The target is an Aminodeoxyfutalosine deaminase/Imidazolonepropionase-like composite domain-containing protein from Streptomyces; the sequence shown may be one domain of it. The binder is a minibinder of 90 residues.

Target sequence: MPTLHATAADESAVLVDGGLVKALGPYEDLAAAHPDARVRRWPGILTPGLLNPYGPEILEHTYHPDPREADTYGTTPIGGERAREIFRAEPSRLGASARRGVQRLFAHGTVAIAGELRAKPVLEVAQRSGLVFGGRPDRLPGPVSLSPKPLVLLPALAVGGPARFAVFDVADREELVRRGASTCVATVIGGRLVYRGR

Starting binder sequence: MAIVSLTQNGKKYLHLIPEEGISIAALVNIGPDEVEIEFSKDSDKLSEEDVVELVKELKKKYPDKKIRFKGANEKIKKKLEELGYKVEEN

The predicted pose of the binder on its target:
């Protein structure tokens, strides 16, 4: 079933079917040409989604707490030496932490990461998530963030390309830069809605 | 400036990450003896120092290939020509 994604602040719409972009263009034109498509409307603007250049720092070097252990670890990500101690004491936490890290990336409109993942459980989680992987230099200037500065947008969507994008509740890209990636309200990978905000 | 590479839909892109704003993507076309770097329209955000750093990183990544540039704005074109590179229009 094709789905037509449209946003309130942008005239462009994306027709998705079978995990691919089938059409791009003004909403009115695509809706008229595809009357049987399911329509999803979002606030803000639709973008190709973000690449977060801090893949290893977020997924391997940060512990993303289990909500069931909040009394012990709290609810916010834990970095630095404390994260290393947690993983050293219990290496089996790596995969589950990475899964929660991927969900945080999706909640920030991230559809790609850069950097080499060296822990096998983390790599397997990231590969199954549908994130795209990029290369980078060994060190990047900081700080590490789920909403890094600058934001790294993926190349523009193309007909026949993968249905991979993110929607941010902002008026334009200038506001996106100013307010950051936490404004994400939807993330789509492989035509699937992997994150939906309120 | 940092450079992040990504392959998407069979095409290779270099994301040129300036100190602020949004990254600038460049399309990379790799041939047997050459590599061609095509700048996006957003390249206005690159400084001359960014261009120098880009050239250094490209030489490291493609040491055995001639590097060609395409689509640079006037500022970037002048800097690349100072560095000894020919720049073609889109």

Every structure and every binding outcome described here is computed; none is measured.

The target site combines strand residues (Leu51, Ala112, Ala114, Val132, Phe133, Gly134, Gly135, Arg164) with loops at Pro53, Arg136 to Pro137, Leu140 and Pro150 to Ala156. It is largely greasy and rich in proline, with exposed backbone and a few positive charges. The binder meets it mainly through its first three strands. On strand 1, Val4 and Leu6 cover Leu51, and Ser5 hydrogen-bonds to Gly135 through both backbone and side chain. On strand 2, Tyr13, His15 and Ile17 lie along the proline-rich loop. On strand 3, Gly21 and Ser23 make backbone hydrogen bonds with Leu151.

## Trial 1: Val4 to Gln, Ser5 to Gln, Thr7 to Ile

All three substitutions fall on binder strand 1. Val4 rests on target Leu51, Ser5 bonds to Gly135, and Thr7 only grazes Val132.

Predicted binding is essentially unchanged, and the parent sequence stays as it is. Gln4 now hydrogen-bonds to the Gly135 backbone and lies against Gly135 and Pro137, while Gln5 and Ile7 hold nothing steadily. Leu6 trades Leu51, Val132 and Leu154 for Pro155. The new polar contact plausibly offsets the lost greasy ones.

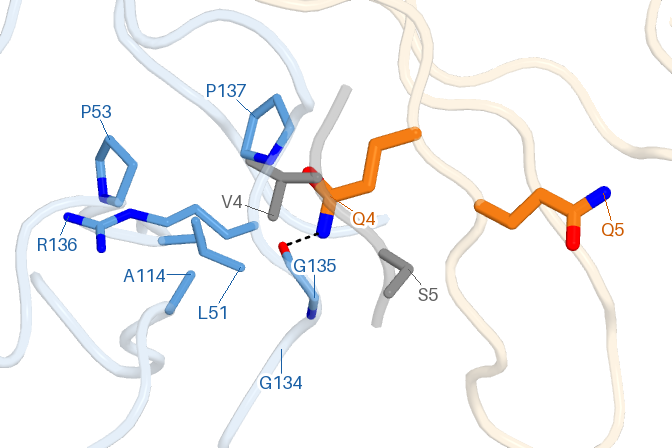
Val4 to Gln and Ser5 to Gln near target Leu51, Gly135 and Pro137, with old side chains gray, new ones orange and target residues blue. Only one of the repeated predictions is pictured each time, with dashes for its possible hydrogen bonds; only those that persist from model to model count as bonds in the text.

## Trial 2: Tyr13 to Leu

Tyr13, on binder strand 2, stacks against target Pro155.

The substitution is expected to give a weaker binder and is not kept. Leu13 cannot be placed with confidence, so its contacts are unknown. One likely factor is the loss of an aromatic ring, a good partner for proline.

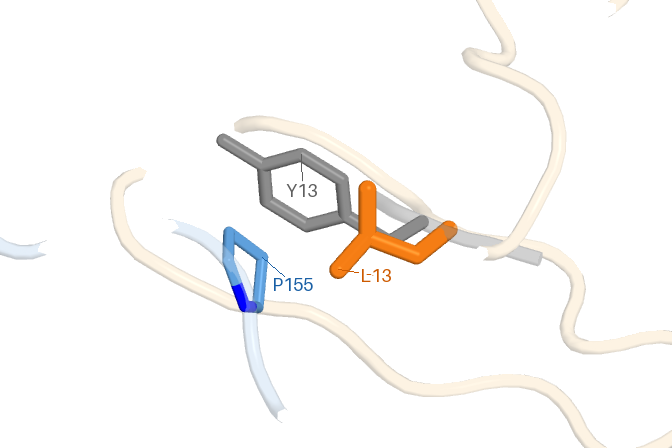
Tyr13 to Leu beside target Pro155.

## Trial 3: Leu6 to Phe, His15 to Tyr, Ala26 to Val

Leu6 sits among target Leu51, Val132 and Leu154. His15, on strand 2, touches Val152, Leu154 and Pro155, and its side chain bonds to the Leu153 backbone. Ala26, on strand 3, has no steady target contact.

The modelled interface improves, and all three substitutions enter the parent sequence. Phe6 keeps the old contacts of Leu6 and adds Ala112 and Pro155. Tyr15 keeps the bond to Leu153 and the contact with Val152, and Gln8 gains a hydrogen bond to Arg164. Val26 still touches nothing. The larger greasy surface of Phe6 probably helps, though the trial cannot separate the three.

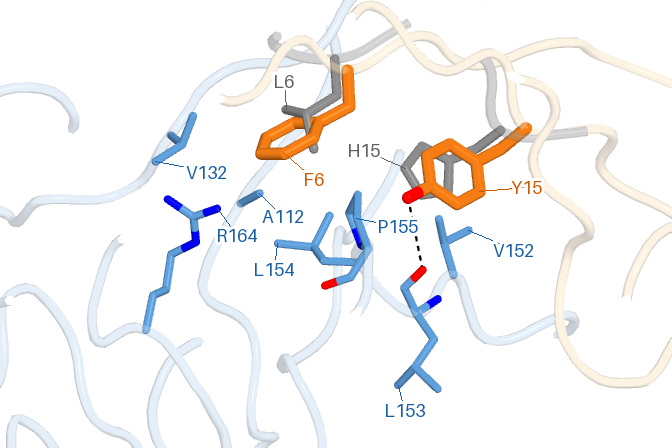
Leu6 to Phe and His15 to Tyr around target Ala112, Val132, Leu153 and Pro155.

## Trial 4: Val4 to Met, Gln8 to Arg

Val4 covers target Leu51, and the Gln8 side chain hydrogen-bonds to Arg164.

Predicted binding is weaker, so neither substitution is retained. Met4 reaches Pro137 and Val152 as well as Leu51, but Arg8 bonds to the Pro155 backbone instead of Arg164. The side-chain bonds of Ser5 and Tyr15 to the target backbone also disappear. Placing a positive charge near Arg164 is a likely cost, although Met4 may share the blame.

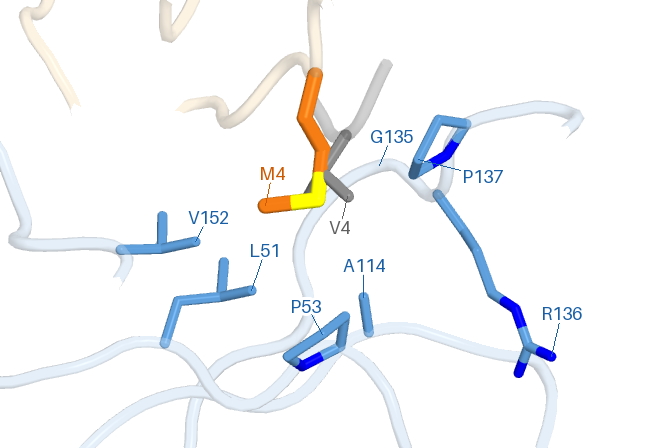
Val4 to Met near target Leu51, Pro137 and Val152.

## Trial 5: Val4 to Leu, Phe6 to Tyr, Tyr13 to Ile

Val4 touches target Leu51. Phe6 fills the space between Leu51, Ala112, Val132, Leu154 and Pro155, and Tyr13 lies on Pro155.

The modelled interface deteriorates, and the parent sequence stands. Leu4 moves to Arg136. Tyr6 gives up Ala112 and Pro155 and gains Phe133, while Ile13 still meets Pro155. The side-chain bonds from Ser5 to Gly135 and from Gln8 to Arg164 are lost. A hydroxyl group added within a greasy patch may be unwelcome, but the three effects cannot be untangled.

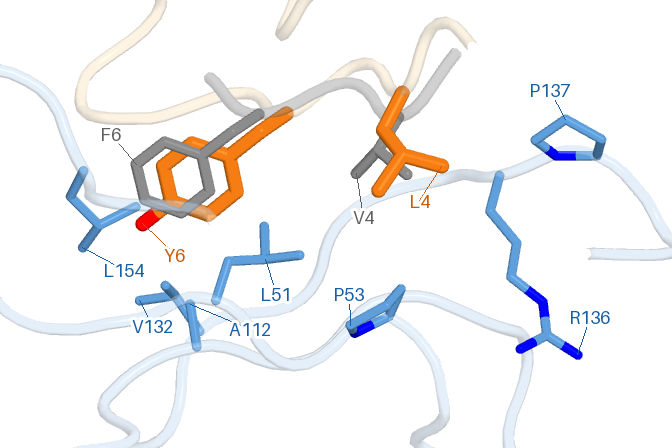
Val4 to Leu and Phe6 to Tyr near target Leu51, Val132, Arg136 and Leu154.

## Trial 6: Ser5 to Arg, Gly21 to Ser

Ser5 bonds to target Gly135 through backbone and side chain. Gly21, on strand 3, lies loosely by Pro150 and Leu151.

This pair is expected to be a weaker binder and is dropped. Arg5 keeps the backbone bond and rests on Gly135, but the side-chain bond is gone; Ser21 merely grazes Pro150. A long, charged side chain beside Arg136 probably suits this spot poorly.

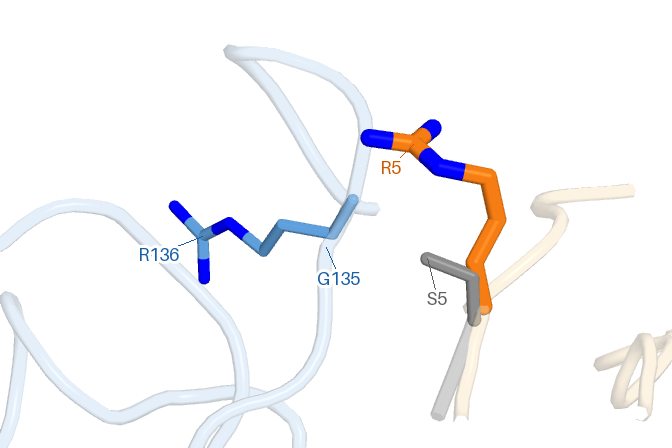
Ser5 to Arg beside target Gly135 and Arg136.

## Trial 7: Ile22 to Phe

Ile22, on binder strand 3, contacts target Val177 at the edge of the interface.

Predicted binding barely moves, and the parent sequence keeps Ile22. Phe22 touches Val177 just as Ile22 does, so the extra size appears to buy no new contact.

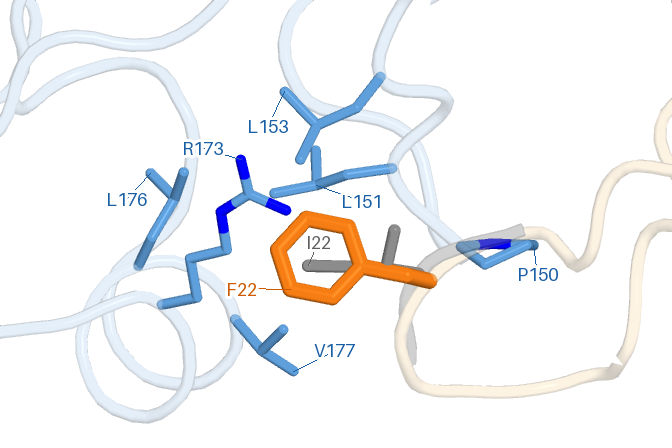
Ile22 to Phe near target Pro150, Leu153 and Val177.

## Trial 8: Ser5 to Phe

Here Ser5 is replaced alone, putting both the Gly135 side-chain bond and the surrounding fit to the test.

The modelled interface deteriorates sharply, and Ser5 remains. Phe5 has no reliable placement, so its contacts cannot be described. A bulky, greasy ring in place of a small polar side chain is the probable problem.

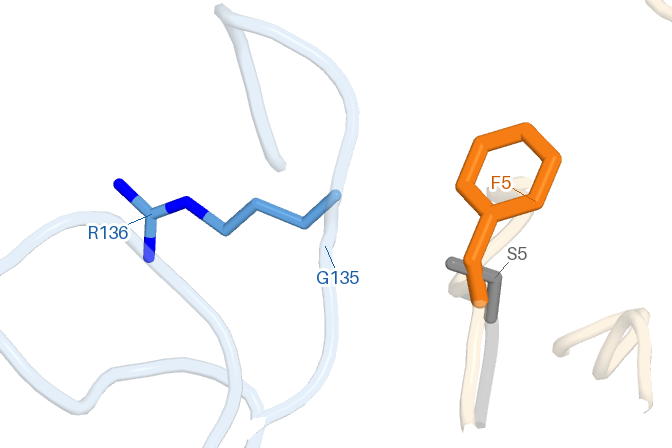
Ser5 to Phe beside target Gly135 and Arg136.

## Trial 9: Tyr15 to Val, Ile17 to Leu

Tyr15 covers target Val152 and Leu153 and bonds to the Leu153 backbone. Ile17, further along strand 2, lies on Pro150.

The predictions show no meaningful difference, and the parent sequence carries on unaltered. Val15 retains only Val152, and Leu17 holds Pro150 as before. Ser5 loses its side-chain bond and Phe6 its touch on Ala112, while Ile22 gains Leu153. The contacts alone do not explain why these losses cost so little.

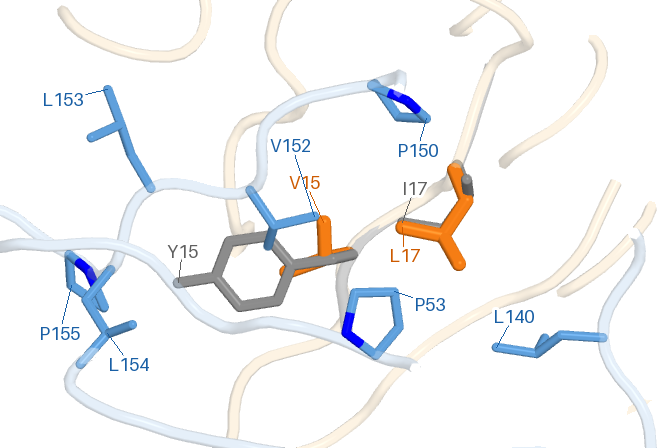
Tyr15 to Val and Ile17 to Leu along target Pro150, Val152 and Leu153.

## Trial 10: Phe6 to Val, Glu20 to Lys

Phe6 is surrounded by target Leu51, Ala112, Val132, Leu154 and Pro155. Glu20, in a loop, has no steady contact.

Predicted binding is weaker, and both substitutions are set aside. Neither new side chain can be placed with confidence. Val6 is much smaller than Phe6 and probably leaves greasy surface uncovered, though a contribution from Lys20 cannot be excluded.

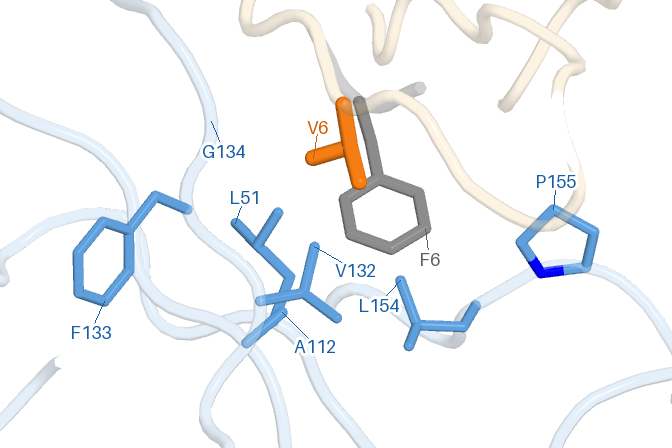
Phe6 to Val among target Leu51, Val132, Leu154 and Pro155.

## Trial 11: Lys12 to Pro, Tyr15 to Ile, Gly21 to Ser

Lys12, on strand 2, touches nothing steadily. Tyr15 contacts target Val152 and Leu153 with a bond to the latter's backbone, and Gly21 lies loosely by Pro150 and Leu151.

The result is level with the parent sequence, which is left alone. Ile15 keeps Val152 but loses the hydrogen bond. Meanwhile Ile17 reaches Val152, Ile22 reaches Leu153, and the Ser23 side chain bonds to the Leu153 backbone. These gains may compensate for the loss of Tyr15.

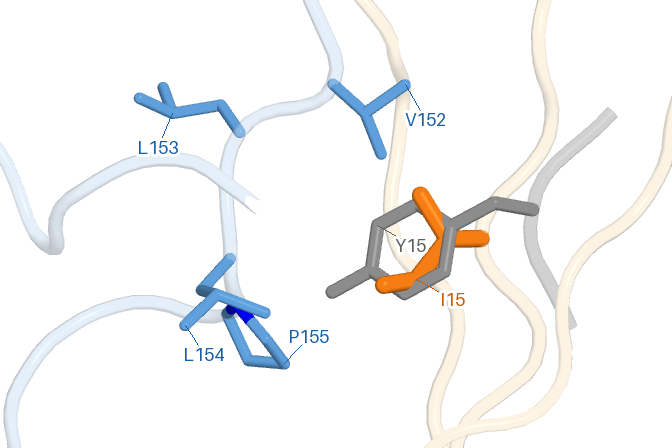
Tyr15 to Ile near target Val152, Leu153 and Pro155.

## Trial 12: Ser5 to Tyr, Glu19 to Pro

Ser5 makes its paired bonds to target Gly135. Glu19, in a loop, only brushes Lys149.

The pair is expected to be a weaker binder, so the parent sequence retains Ser5 and Glu19. Neither replacement has a dependable position. Tyr5 has a hydroxyl group, as Ser5 does, but its bulk is a likely obstacle; the share due to Pro19 is unknown.

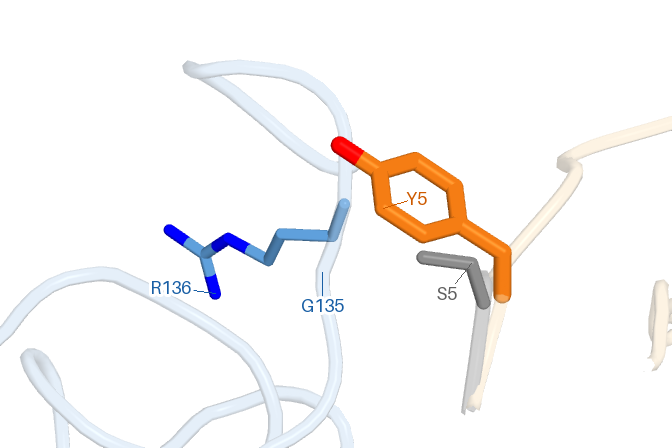
Ser5 to Tyr beside target Gly135 and Arg136.

## Trial 13: Pro18 to Ser

Pro18, on binder strand 2, rests against target Pro150.

Predicted binding is stronger, and Ser18 joins the parent sequence. Yet Ser18 makes no steady contact of its own, so the interface contacts do not explain the gain.

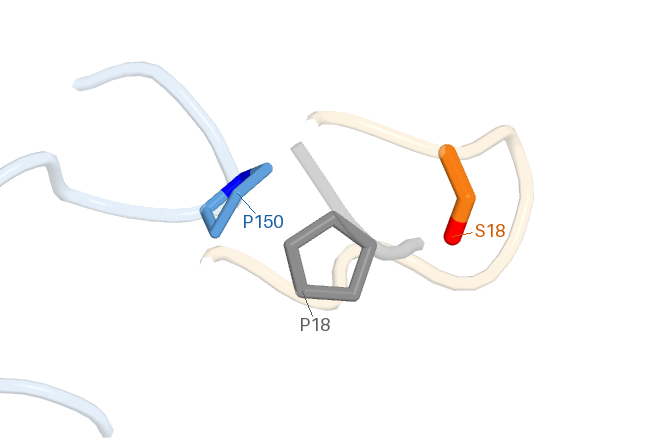
Pro18 to Ser near target Pro150.

## Trial 14: Ser5 to Phe, Gln8 to Ile, Ile24 to Ala

Ser5 bonds to target Gly135, and Gln8 bonds to Arg164. Ile24, on strand 3, has no steady contact.

The modelled interface is much worse, and none of the three is adopted. Phe5 keeps the backbone bond but not the side-chain one. Ile8 swaps its polar link for Val132, Leu154 and Pro155, and Val4, Asn9 and Ile17 pick up contacts elsewhere. Added greasy contact evidently does not rescue the combination, perhaps because polar bonds are lost at both Ser5 and Gln8.

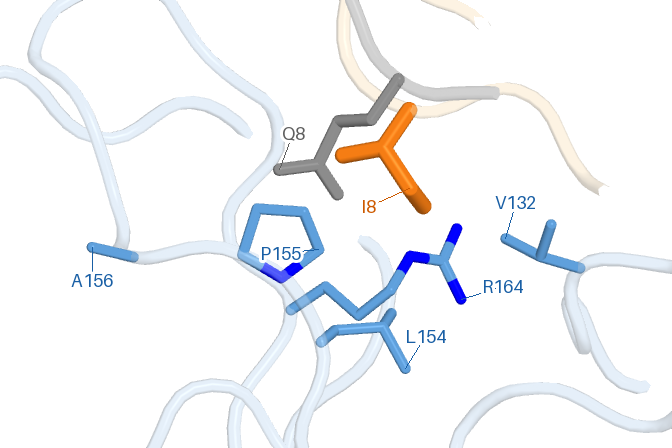
Gln8 to Ile near target Val132, Leu154, Pro155 and Arg164.

## Trial 15: Val4 to Ile, Val35 to Ile

Val4 sits on target Leu51. Val35, on strand 4, is away from the target.

The modelled interface improves greatly, and both substitutions are carried forward. Ile4 holds Leu51 and extends to Pro53, Arg136 and Leu140. Gln8 adds Pro155 and a side-chain bond to the Ala156 backbone, while Ser23 leaves Pro150. The slightly larger greasy side chain at position 4 is a reasonable explanation, but Ile35 is not tested separately.

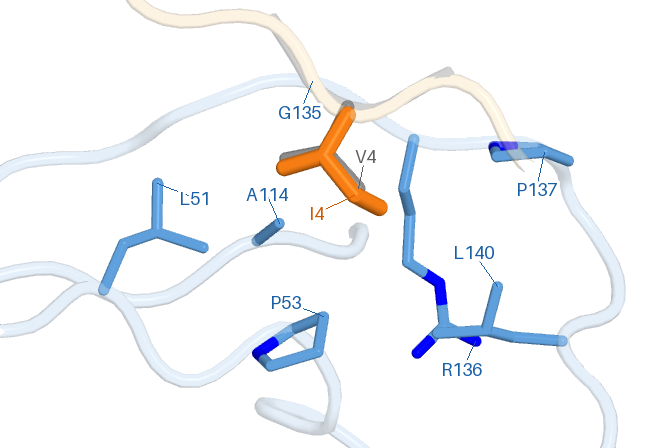
Val4 to Ile near target Leu51, Pro53, Arg136 and Leu140.

## Trial 16: Phe6 to Ile, Ile22 to Val

Phe6 now contacts target Leu51, Val132, Leu154 and Pro155, and Ile22 lies on Pro150.

Predicted binding is weaker, and the parent sequence is unchanged. Ile6 keeps Leu51 and Val132 and meets Gly134, but misses Leu154 and Pro155. Val22 still touches Pro150. Ile4 loses Leu140, and Gln8 its bond to Ala156. The smaller side chain at position 6 likely covers too little.

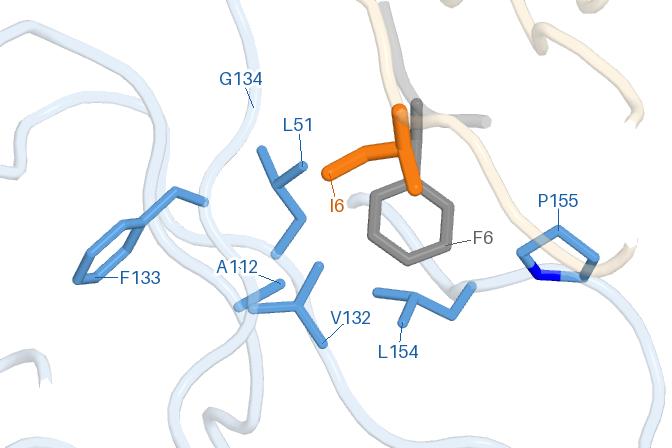
Phe6 to Ile among target Leu51, Val132, Gly134 and Leu154.

## Trial 17: Ile4 to Val, Ser5 to Pro

Ile4 spans target Leu51, Pro53, Arg136 and Leu140, next to Ser5 with its bonds to Gly135.

The pair is expected to be a far weaker binder and is rejected. Val4 touches only Leu51 and Pro137. Pro5 rests on Gly135 with a backbone bond but has no side-chain bond. The whole binder shifts, bringing Ala2 to Arg139 and Pro141 and Ile3 to Asp138. Less greasy cover at position 4 and the missing serine hydroxyl may both contribute.

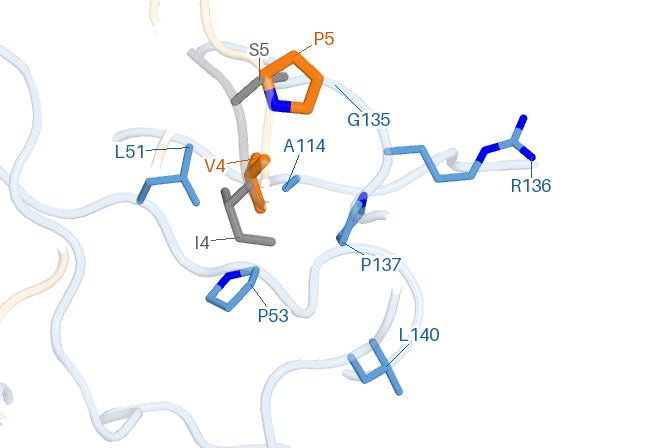
Ile4 to Val and Ser5 to Pro near target Leu51, Pro53, Gly135 and Leu140.

## Trial 18: Ile3 to Trp, Ser5 to Ile, Ile17 to Phe

Ile3 skims target Gly135, Arg136 and Pro137, Ser5 bonds to Gly135, and Ile17 lies on Pro150.

The modelled interface deteriorates markedly, and the parent sequence survives intact. Trp3 still only skims its neighbors, Ile5 keeps just the backbone bond, and Phe17 adds Pro53. Ile4 loses Arg136 and Leu140. The loss of the polar side chain at position 5 is a plausible cause, with the other two substitutions also under suspicion.

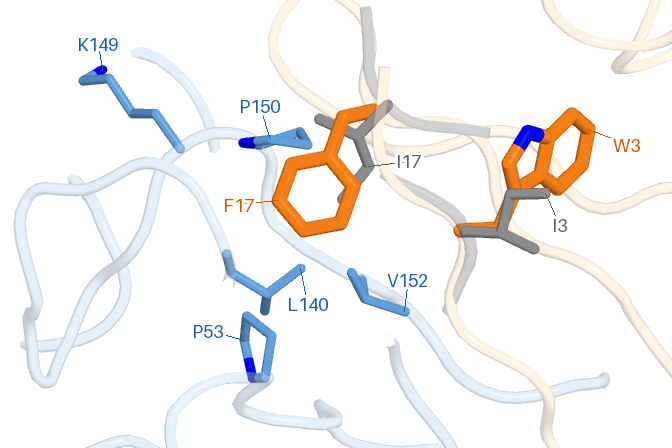
Ile3 to Trp and Ile17 to Phe near target Pro53, Pro150 and Val152.

## The best design

The best design is the parent sequence left standing after trial 15. It differs from the start by Ile4, Phe6, Tyr15, Ser18, Val26 and Ile35, and its predicted binding is far stronger.

Best binder sequence: MAIISFTQNGKKYLYLISEEGISIAVLVNIGPDEIEIEFSKDSDKLSEEDVVELVKELKKKYPDKKIRFKGANEKIKKKLEELGYKVEEN

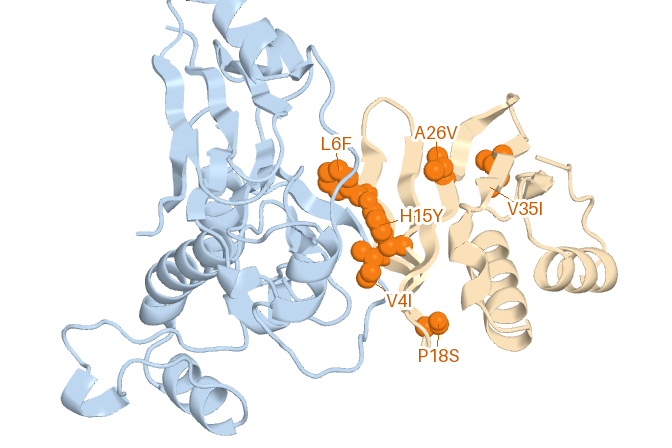
The whole complex, with the target pale blue, the binder pale orange and the side chains that differ from the start shown as orange spheres.

## What this target wants from a binder

The predictions favor a greasy first strand broken by well-placed polar groups. Position 4 favors Ile, which covers Leu51, Pro53 and Leu140; Leu and Met appear only in weaker combinations. Position 6 favors Phe, since Tyr, Val and Ile all accompany losses, though never alone.

Position 5 favors a small polar residue, Ser, bonded to Gly135. Phe alone is strongly disfavored, and Arg, Tyr, Pro and Ile occur only in losing combinations. Gln is the exception, tolerated in a triple substitution. Gln8 is worth keeping for its bonds to Arg164 and the Ala156 backbone; Arg and Ile there both coincide with losses.

Along the proline-rich loop, position 13 favors aromatic Tyr against Pro155. Position 15 is more forgiving: Tyr arrives with an improvement, but Val and Ile hold level in combination. Position 17 needs a greasy side chain on Pro150, with Ile or Leu acceptable and Phe doubtful. Ser is favored over Pro at position 18, for reasons the contacts do not show, and position 22 accepts Ile or Phe.

Above all, the predictions advise against bulk or charge at position 5, added positive charge near Arg164, and shrinking the greasy side chain at position 6.